Shaping a minibinder against 7,8-dihydroneopterin aldolase

A histidine on a loop marks this site on the target, 7,8-dihydroneopterin aldolase from the Terrabacteria group. Nearby, the target's strands present a tyrosine and an arginine, and a short helix offers a leucine and two glutamates. The starting binder, 66 residues long, meets this surface mainly with its second and third helices.

Target sequence: MDRLTLSGMMFYARHGVHAEETALGQRFEVDVDMYADLSVAAAQDRLEDTIDYSAVYRVVQAAVTGERRYRLLEALAQAVAQRLLNDFALLEKVTVRVRKPHAPLNGIFNYVEAAVTRERSGPAAGRSSEAGSAGKASRFGEAGRAGRADRGV

Starting binder: MSRVRALLRRLNGIDRQRFEAIAKYLKKKGSNLSPIADQIFEAMARNFGVTLEELIELAREYAESQ

Co-folded model of the target and the binder:
């Protein structure tokens, strides 16, 4: 599968478990690796056939600098990943890396990072053990083996 | 022209927000800093290219001028 990366996005935000992190804020750095079939975009050379990285930036910015604050880096990274999967239908898998280069830690280091990888839910995401029941469309999968037969599942 | 103005001119928007937050924090807390605050200030001083003592001095000067 092909990959599009937007790397080194930087934001000021107040995530963290310490009151001082809330009071002072810090720089957060974000990378996203977006996995999709980009063959149509590559062949047609048209923006509408790809994942628009300007739109990706705005989604990430909104997730990181919005009103919601997260205590853990992995929770922030998961929130970013979920919004990207929700907002970009072409996106099949995403890895989000969130870094705190100035984390309050007694020691010398470059950063603390959490990385999460999330995949687009199949049609049976809301039901366990649906190996034989991938449903219709991206809307939550279909019911049973009947609902998605005509889509080649 | 103070050293504060010289610093602010070379900071980007994120770093300026961080410096202003430091100044506001020091004005509220005075000189009674927790170990967590010290750790954050040391990291920020390295990032700004100043010593911790210089960072605190500049931030207090900024806070007094506001």
């Amino acid at each position: 599968m092909d990959r599009l990366t937007l790397s080194g996005m930087m934001f000021y935000a107040r995530h963290g478990v310490h009151a001082e992190e809330t009071a002072l804020g810090q720089r957060f750095e974000v990378d996203v690796d977006m996995y999709a079939d980009l063959s149509v975009a590559a062949a047609q050379d048209r923006l509408e056939d790809t994942i628009d990285y300007s739109a990706v930036y705005r989604v990430v910015q909104a997730a990181v600098t919005g009103e919601r604050r997260y205590r853990l880096l992995e929770a922030l990274a998961q929130a970013v990943a979920q919004r990207l999967l929700n907002d970009f239908a072409l996106l099949e898998k995403v890895t989000v890396r969130v870094r705190k280069p100035h984390a309050p830690l007694n020691g010398i280091f470059n950063y603390v990072e959490a990385a999460v990888t999330r995949e687009r839910s199949g049609p049976a995401a809301g039901r366990s053990s649906e190996a034989g029941s991938a449903g219709k469309a991206s809307r939550f999968g279909e019911a049973g083996r009947a609902g998605r037969a005509d889509r080649g599942v | 022209m103070s050293r504060v103005r010289a610093l602010l001119r070379r900071l980007n928007g994120i770093d300026r927000q961080r410096f202003e937050a430091i100044a506001k924090y020091l004005k509220k807390k005075g000189s009674n800093l927790s170990p967590i605050a010290d750790q954050i200030f040391e990291a920020m001083a390295r990032n700004f290219g100043v010593t911790l003592e210089e960072l605190i001095e500049l931030a207090r000067e900024y806070a007094e001028s506001q």

All structures and outcomes here are computed predictions of the interface, and none has been checked by experiment. Each mutant carries substitutions in the binder and is compared with the baseline, the best design up to that point.

1. What happens with asparagine in place of Gln39 and aspartate in place of Asn47, both on helix 3? The modelled interface improves, and both join the baseline. The shorter Asn39 keeps target Pro104 but gives up Leu105 and Asn106, including a hydrogen bond to the Leu105 backbone, and binder Ile40 loses target Glu21. Asp47 still rests against target His102 and now hydrogen-bonds to it. That bond may outweigh the losses, though neither substitution is tested alone.

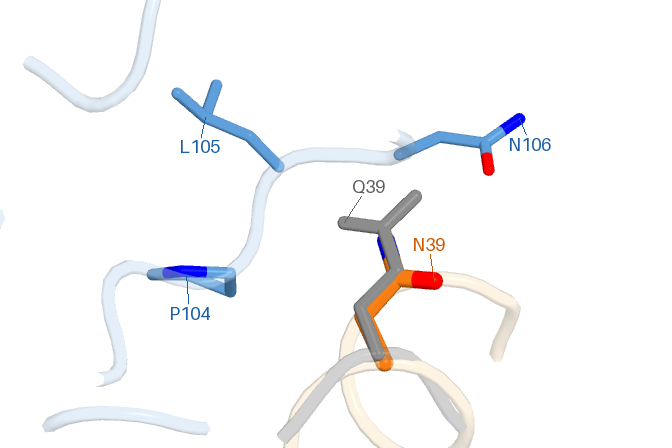
Asparagine (orange) in place of Gln39 (gray), with target Pro104, Leu105 and Asn106 in blue. Dashes in these pictures mark polar contacts in a single prediction; the text follows the consensus of the predictions, so the two can differ.

2. How does methionine fare in place of Ile40, on the same helix? Predicted affinity is higher, so the baseline takes it. Methionine keeps isoleucine's contacts with target Glu20, Leu24 and Pro104 and recovers Glu21. Its longer, unbranched chain probably fits more easily between the target's helix and loop.

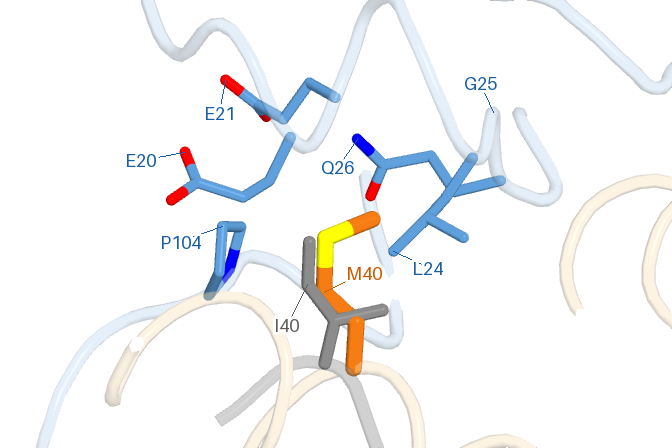
Methionine in place of Ile40, near target Glu20, Glu21, Leu24 and Pro104.

3. What about glutamate in place of Lys24 on helix 2, with phenylalanine in place of Ile36 on helix 3? Predicted binding is sharply reduced, and the baseline stands. Binder position 24 makes no lasting contact in either form, while Phe36 meets target His18, Glu20 and Pro104 just as isoleucine does. The contacts leave the loss unexplained; ring bulk or the reversed charge could be responsible.

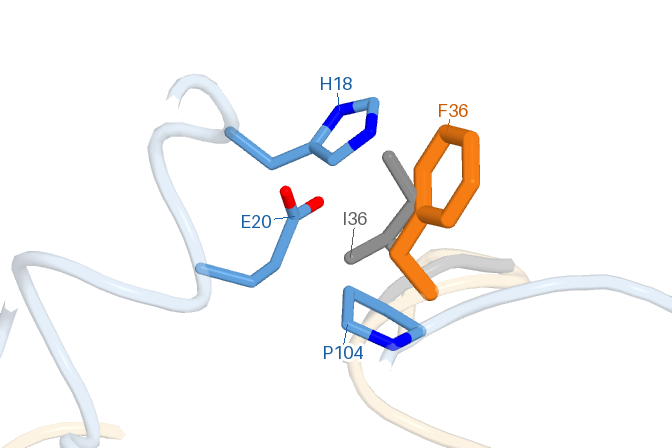
Phenylalanine in place of Ile36, with target His18, Glu20 and Pro104.

4. What does arginine do in place of Gln17, on helix 2? Predicted binding is essentially unchanged, and glutamine stays. Both side chains lie against target Tyr12, and the added charge finds no new partner.

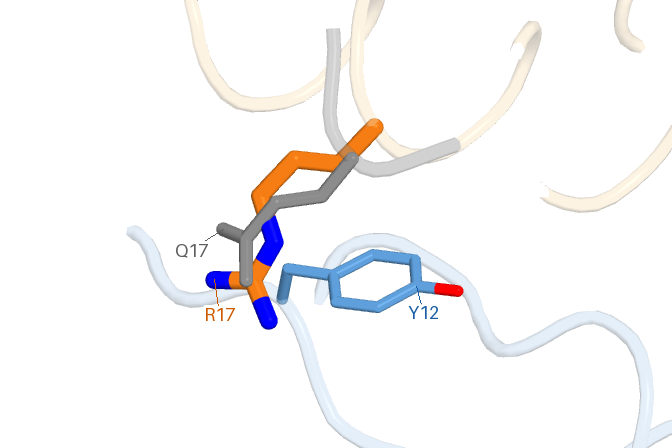
Arginine in place of Gln17, beside target Tyr12.

5. What if helix 2 carries alanine in place of Ile14 and glutamine in place of Lys24? The modelled interface deteriorates severely, and the mutant is dropped. Ile14 covers target Met10, Phe11, Tyr12 and Arg27, whereas Ala14 holds none of them steadily, and binder Gln17 loses Tyr12 too. Gln24, like the lysine, has no regular partner. Lost packing could contribute, but this pair cannot show which substitution causes it.

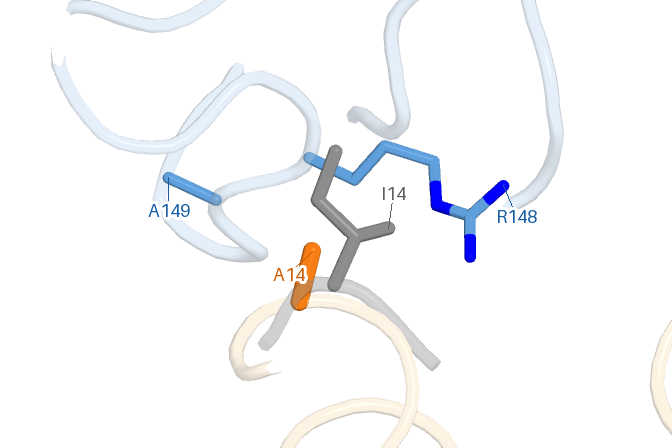
Alanine in place of Ile14, with the old binder laid onto the new pose and target Arg148 and Ala149 drawn.

6. How does helix 2 respond to glutamate in place of Gln17 and phenylalanine in place of Tyr25? Predicted affinity is much lower, so neither is kept. Glu17 still touches target Tyr12, and Phe25 adds target Glu20 to Ala23 and Leu24, but binder Ile14 slips off target Met10 and Phe11. The new charge or the missing hydroxyl may shift how the helix sits.

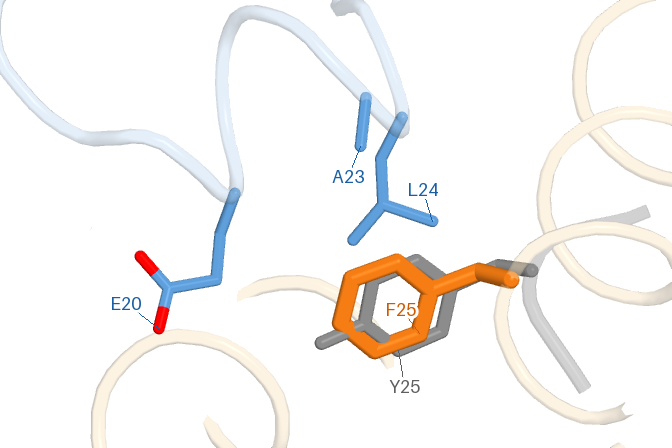
Phenylalanine in place of Tyr25, with target Glu20, Ala23 and Leu24.

7. What follows from arginine in place of Lys24 together with glycine in place of Ala37, on helix 3? The pair is predicted to be highly damaging and is discarded. In the baseline, Lys24 has no stable contact and Ala37 only grazes target Glu20 and Leu24. The mutant cannot be placed reliably on the target, so there are no new contacts to read. Glycine's tendency to loosen helices is one possible cause.

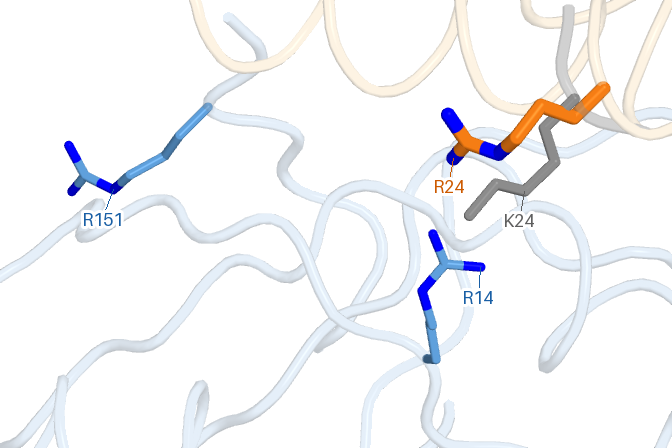
Arginine in place of Lys24, with target Arg14 and Arg151 drawn.

8. What comes of glutamate in place of Arg18, on helix 2? Predicted binding is greatly improved, and this mutant becomes the baseline. Arg18 touches target Tyr12 but holds its positive charge near target Arg27. Glu18 lies against Tyr12, Gln26 and Arg27, and hydrogen-bonds to His102 and the Arg27 backbone. Elsewhere, binder Asn39 gains target Leu105 and Asn106, and binder Met40 gains Gln26, although binder Ala21 loses Leu24. Trading repulsion for hydrogen bonds plausibly settles both helices onto the site.

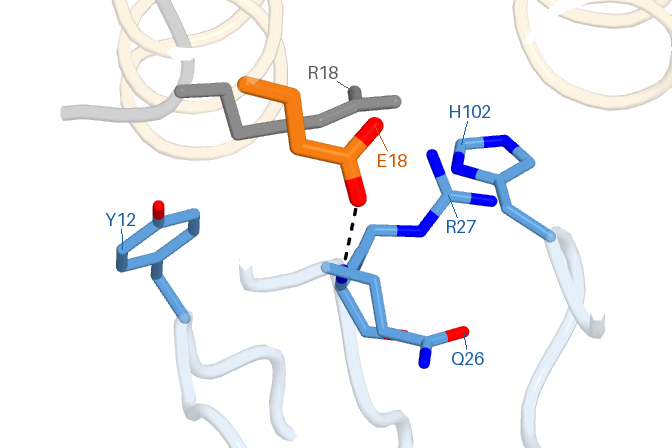
Glutamate in place of Arg18, among target Tyr12, Gln26, Arg27 and His102.

9. And tyrosine in place of Asn39, on helix 3? It is predicted to be tolerated, without gain, so asparagine remains. The ring meets the same target residues, Pro104, Leu105 and Asn106, suggesting that this loop has room for bulk but does not reward it.

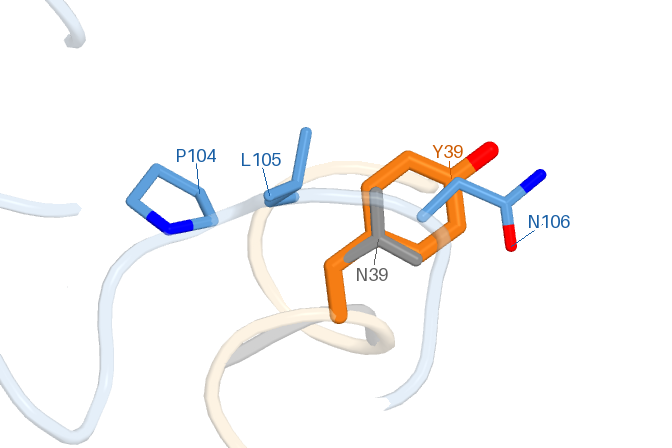
Tyrosine in place of Asn39, beside target Pro104, Leu105 and Asn106.

10. What about tyrosine in place of Phe48 on helix 3, with methionine in place of Leu58 on helix 4? The pair is predicted to be advantageous, and both enter the baseline. Either ring at position 48 only brushes target His102, and neither residue at 58 steadily engages the target. The contacts explain neither the gain nor which substitution supplies it.

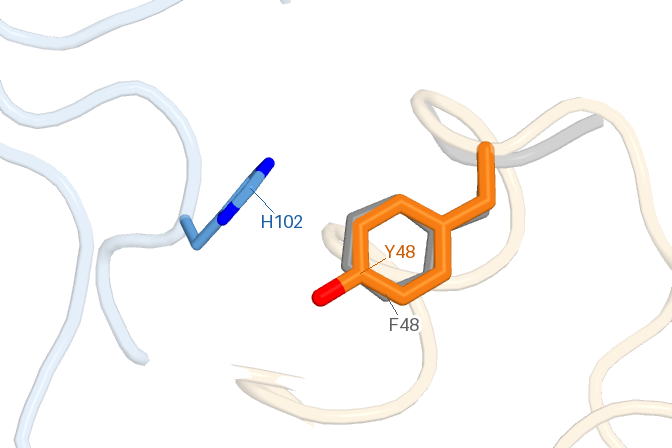
Tyrosine in place of Phe48, near target His102.

11. What happens with alanine in place of Ile14 and, on helix 3, glutamine in place of Met44? Predicted affinity is about the same, and the baseline holds. This time Ala14 keeps target Met10, Phe11, Tyr12 and Arg27. Gln44 retains target His102 but loses Leu24. Binder Asn12 and Tyr48 pick up target Met10 and His102 respectively, which may offer some compensation.

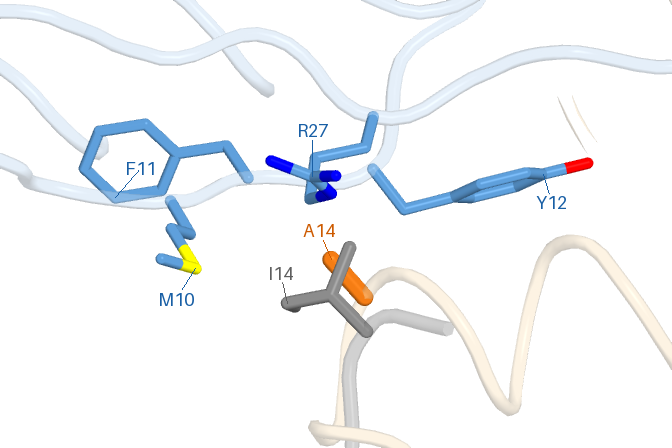
Alanine in place of Ile14, with target Met10, Phe11, Tyr12 and Arg27.

12. What does alanine in place of Ile14 do alone? Predicted binding is unchanged, and isoleucine stays. Ala14 loses target Tyr12 but keeps Met10, Phe11 and Arg27, while binder Asn12 again reaches Met10. The large loss in mutant 5 may therefore reflect its Lys24 substitution, or an earlier baseline that depends more on Ile14.

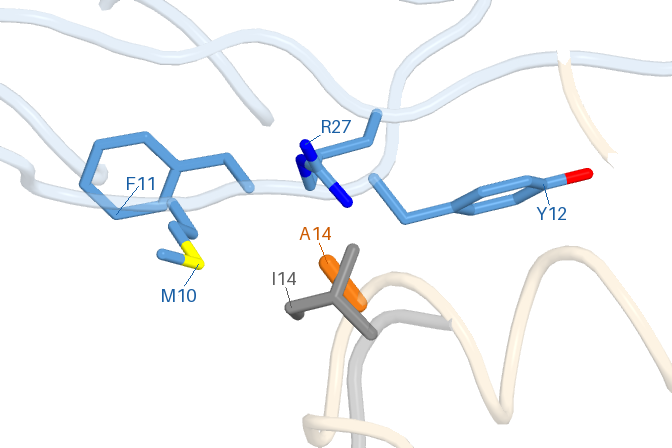
Alanine in place of Ile14, facing target Met10, Phe11, Tyr12 and Arg27.

13. How does alanine in place of Val4, on helix 1, combine with glutamine in place of Met44? The modelled interface holds level, and neither is adopted. Position 4 has no persistent target contact before or after. Gln44 again keeps target His102 and lets go of Leu24, apparently at little cost.

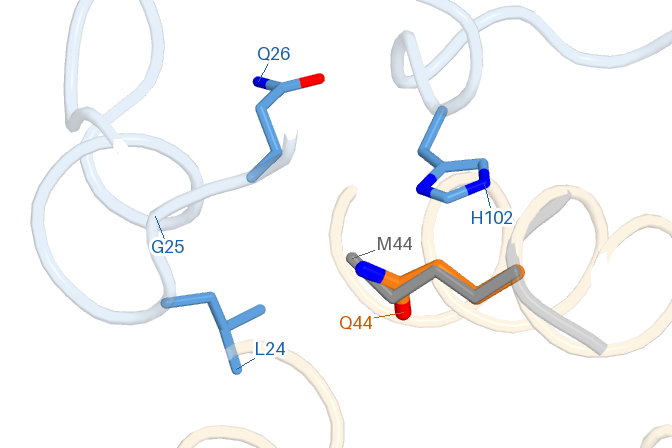
Glutamine in place of Met44, with target Leu24, Gly25, Gln26 and His102.

14. And glutamine in place of Met44 by itself? The substitution is predicted to be tolerated, leaving the baseline as it is. Contact with target His102 survives and that with Leu24 goes. Methionine's share of Leu24 seems dispensable, perhaps because binder Tyr25, Met40 and Phe41 also cover that leucine.

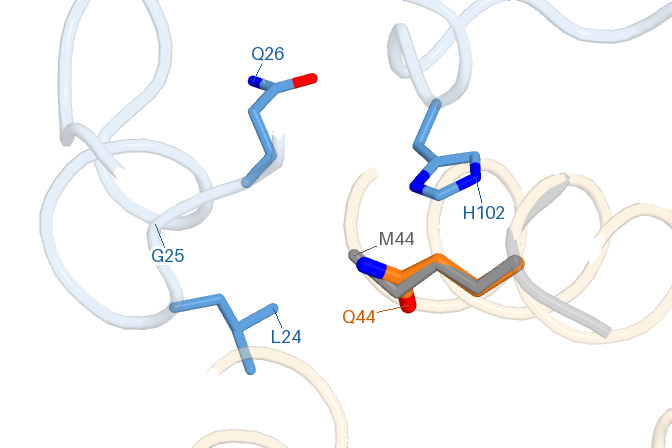
Glutamine in place of Met44, near target Leu24 and His102.

15. What does glycine do in place of Asn12, in the loop before helix 2? The modelled interface deteriorates markedly, so asparagine is retained. Asn12 only skims target Met10 and Arg27, and glycine holds neither. Further along, binder Asp15 loses its salt bridge to Arg27, and binder Glu18 loses target Gln26 and its bond to the Arg27 backbone. New contacts from binder Tyr48, a hydrogen bond to Arg27 and packing against His102, do not compensate. Asn12 probably positions the start of helix 2, which flexible glycine may unsettle.

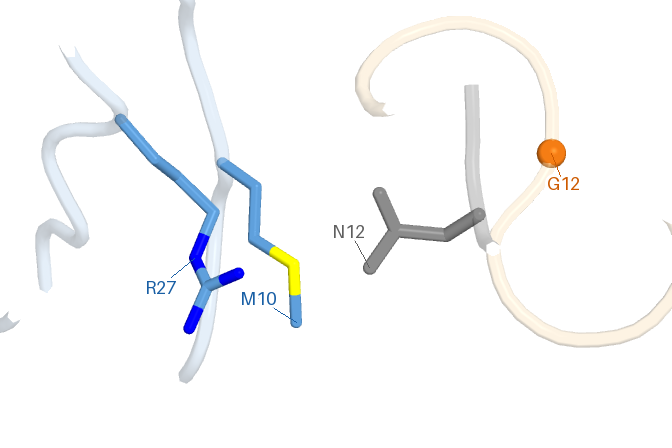
Glycine in place of Asn12, with target Met10 and Arg27.

16. What if alanine in place of Ile14 comes with valine in place of Leu33, in the loop before helix 3? Predicted affinity hardly moves, and the baseline stands. Ala14 keeps target Tyr12 and Arg27 but loses Met10 and Phe11. Binder Asn12 gains Met10, binder Met44 loses Leu24, and position 33 has no steady partner either way. Packing around position 14 again looks adaptable.

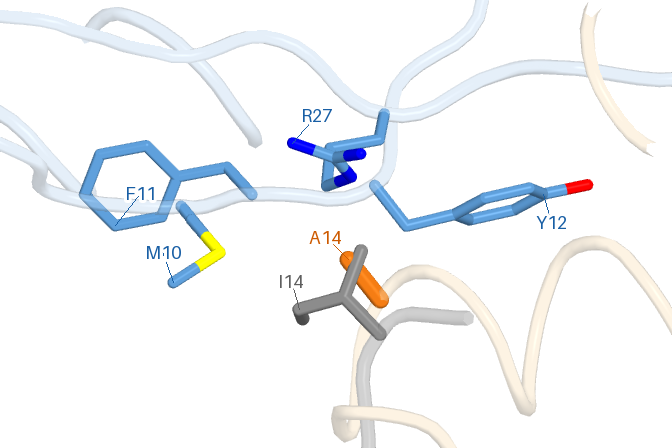
Alanine in place of Ile14, near target Met10, Phe11, Tyr12 and Arg27.

17. How does helix 3 take arginine in place of Glu42 with glutamine in place of Met44? Predicted binding is about unchanged, and neither is carried forward. Gln44 once more holds target His102 without Leu24. Position 42 makes no lasting contact with either charge, which may be why the reversal passes unnoticed.

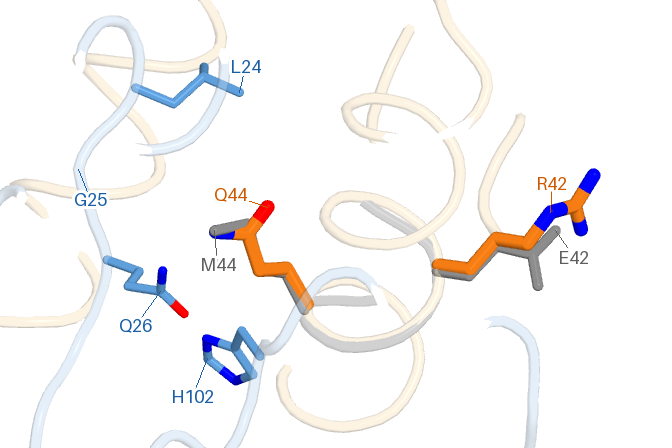
Glutamine in place of Met44 and arginine in place of Glu42, with target Leu24, Gly25, Gln26 and His102.

18. What about lysine in place of the binder's Glu20, on helix 2? It is predicted to be tolerated but brings no advantage, so glutamate stays. Neither side chain settles against the target, and the charge here seems to matter little.

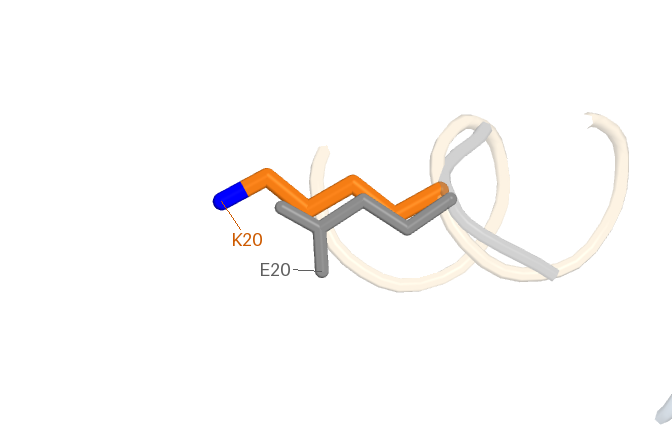
Lysine in place of binder Glu20, with no target residue close enough to draw.

The best design overall is mutant 10, which differs from the start by Glu18, Asn39, Met40, Asp47, Tyr48 and Met58. Its predicted binding is greatly improved over the starting binder's, and its interface is modelled with confidence.

Final binder: MSRVRALLRRLNGIDRQEFEAIAKYLKKKGSNLSPIADNMFEAMARDYGVTLEELIEMAREYAESQ

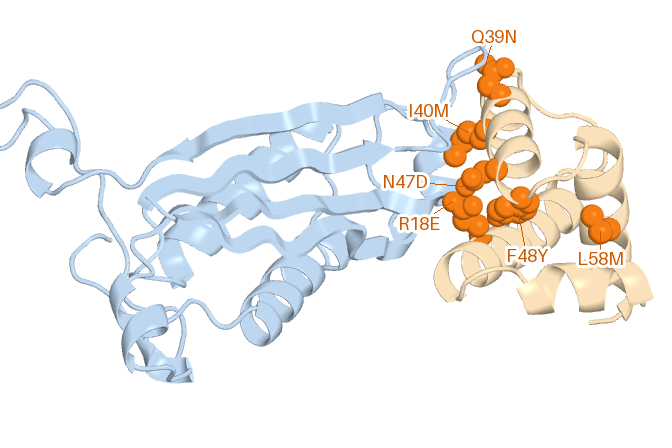
The whole final complex, with the target pale blue, the binder pale orange and side chains that differ from the start as orange spheres.

What, then, does this target want from a binder? Above all, the predictions favor acidic side chains facing target Arg27 and His102. Binder Glu18 is the clearest case, giving a large predicted gain on its own. In the final model, binder Asp15 and Asp47 also form salt bridges with Arg27, and Asp47 hydrogen-bonds to His102.

Beside this polar cluster, the predictions favor nonpolar cover for target Leu24 and Pro104, with flexible methionine preferred to isoleucine at binder position 40. Binder Ala21, Tyr25 and Phe41 surround the leucine, Ile36 meets the proline, and Ser34 hydrogen-bonds to target Glu20. Other binder contacts are forgiving: position 17 accepts arginine, 39 tyrosine, 44 glutamine and, in the final design, 14 alanine.

The predictions argue against arginine at binder position 18 and glycine at 12. Phe36, Gly37 and the pairing of Glu17 with Phe25 deserve caution, although their large predicted losses come only from double mutants. The same goes for replacing binder Lys24: it makes no steady target contact and is never changed alone, yet every mutant lacking it has much lower predicted affinity.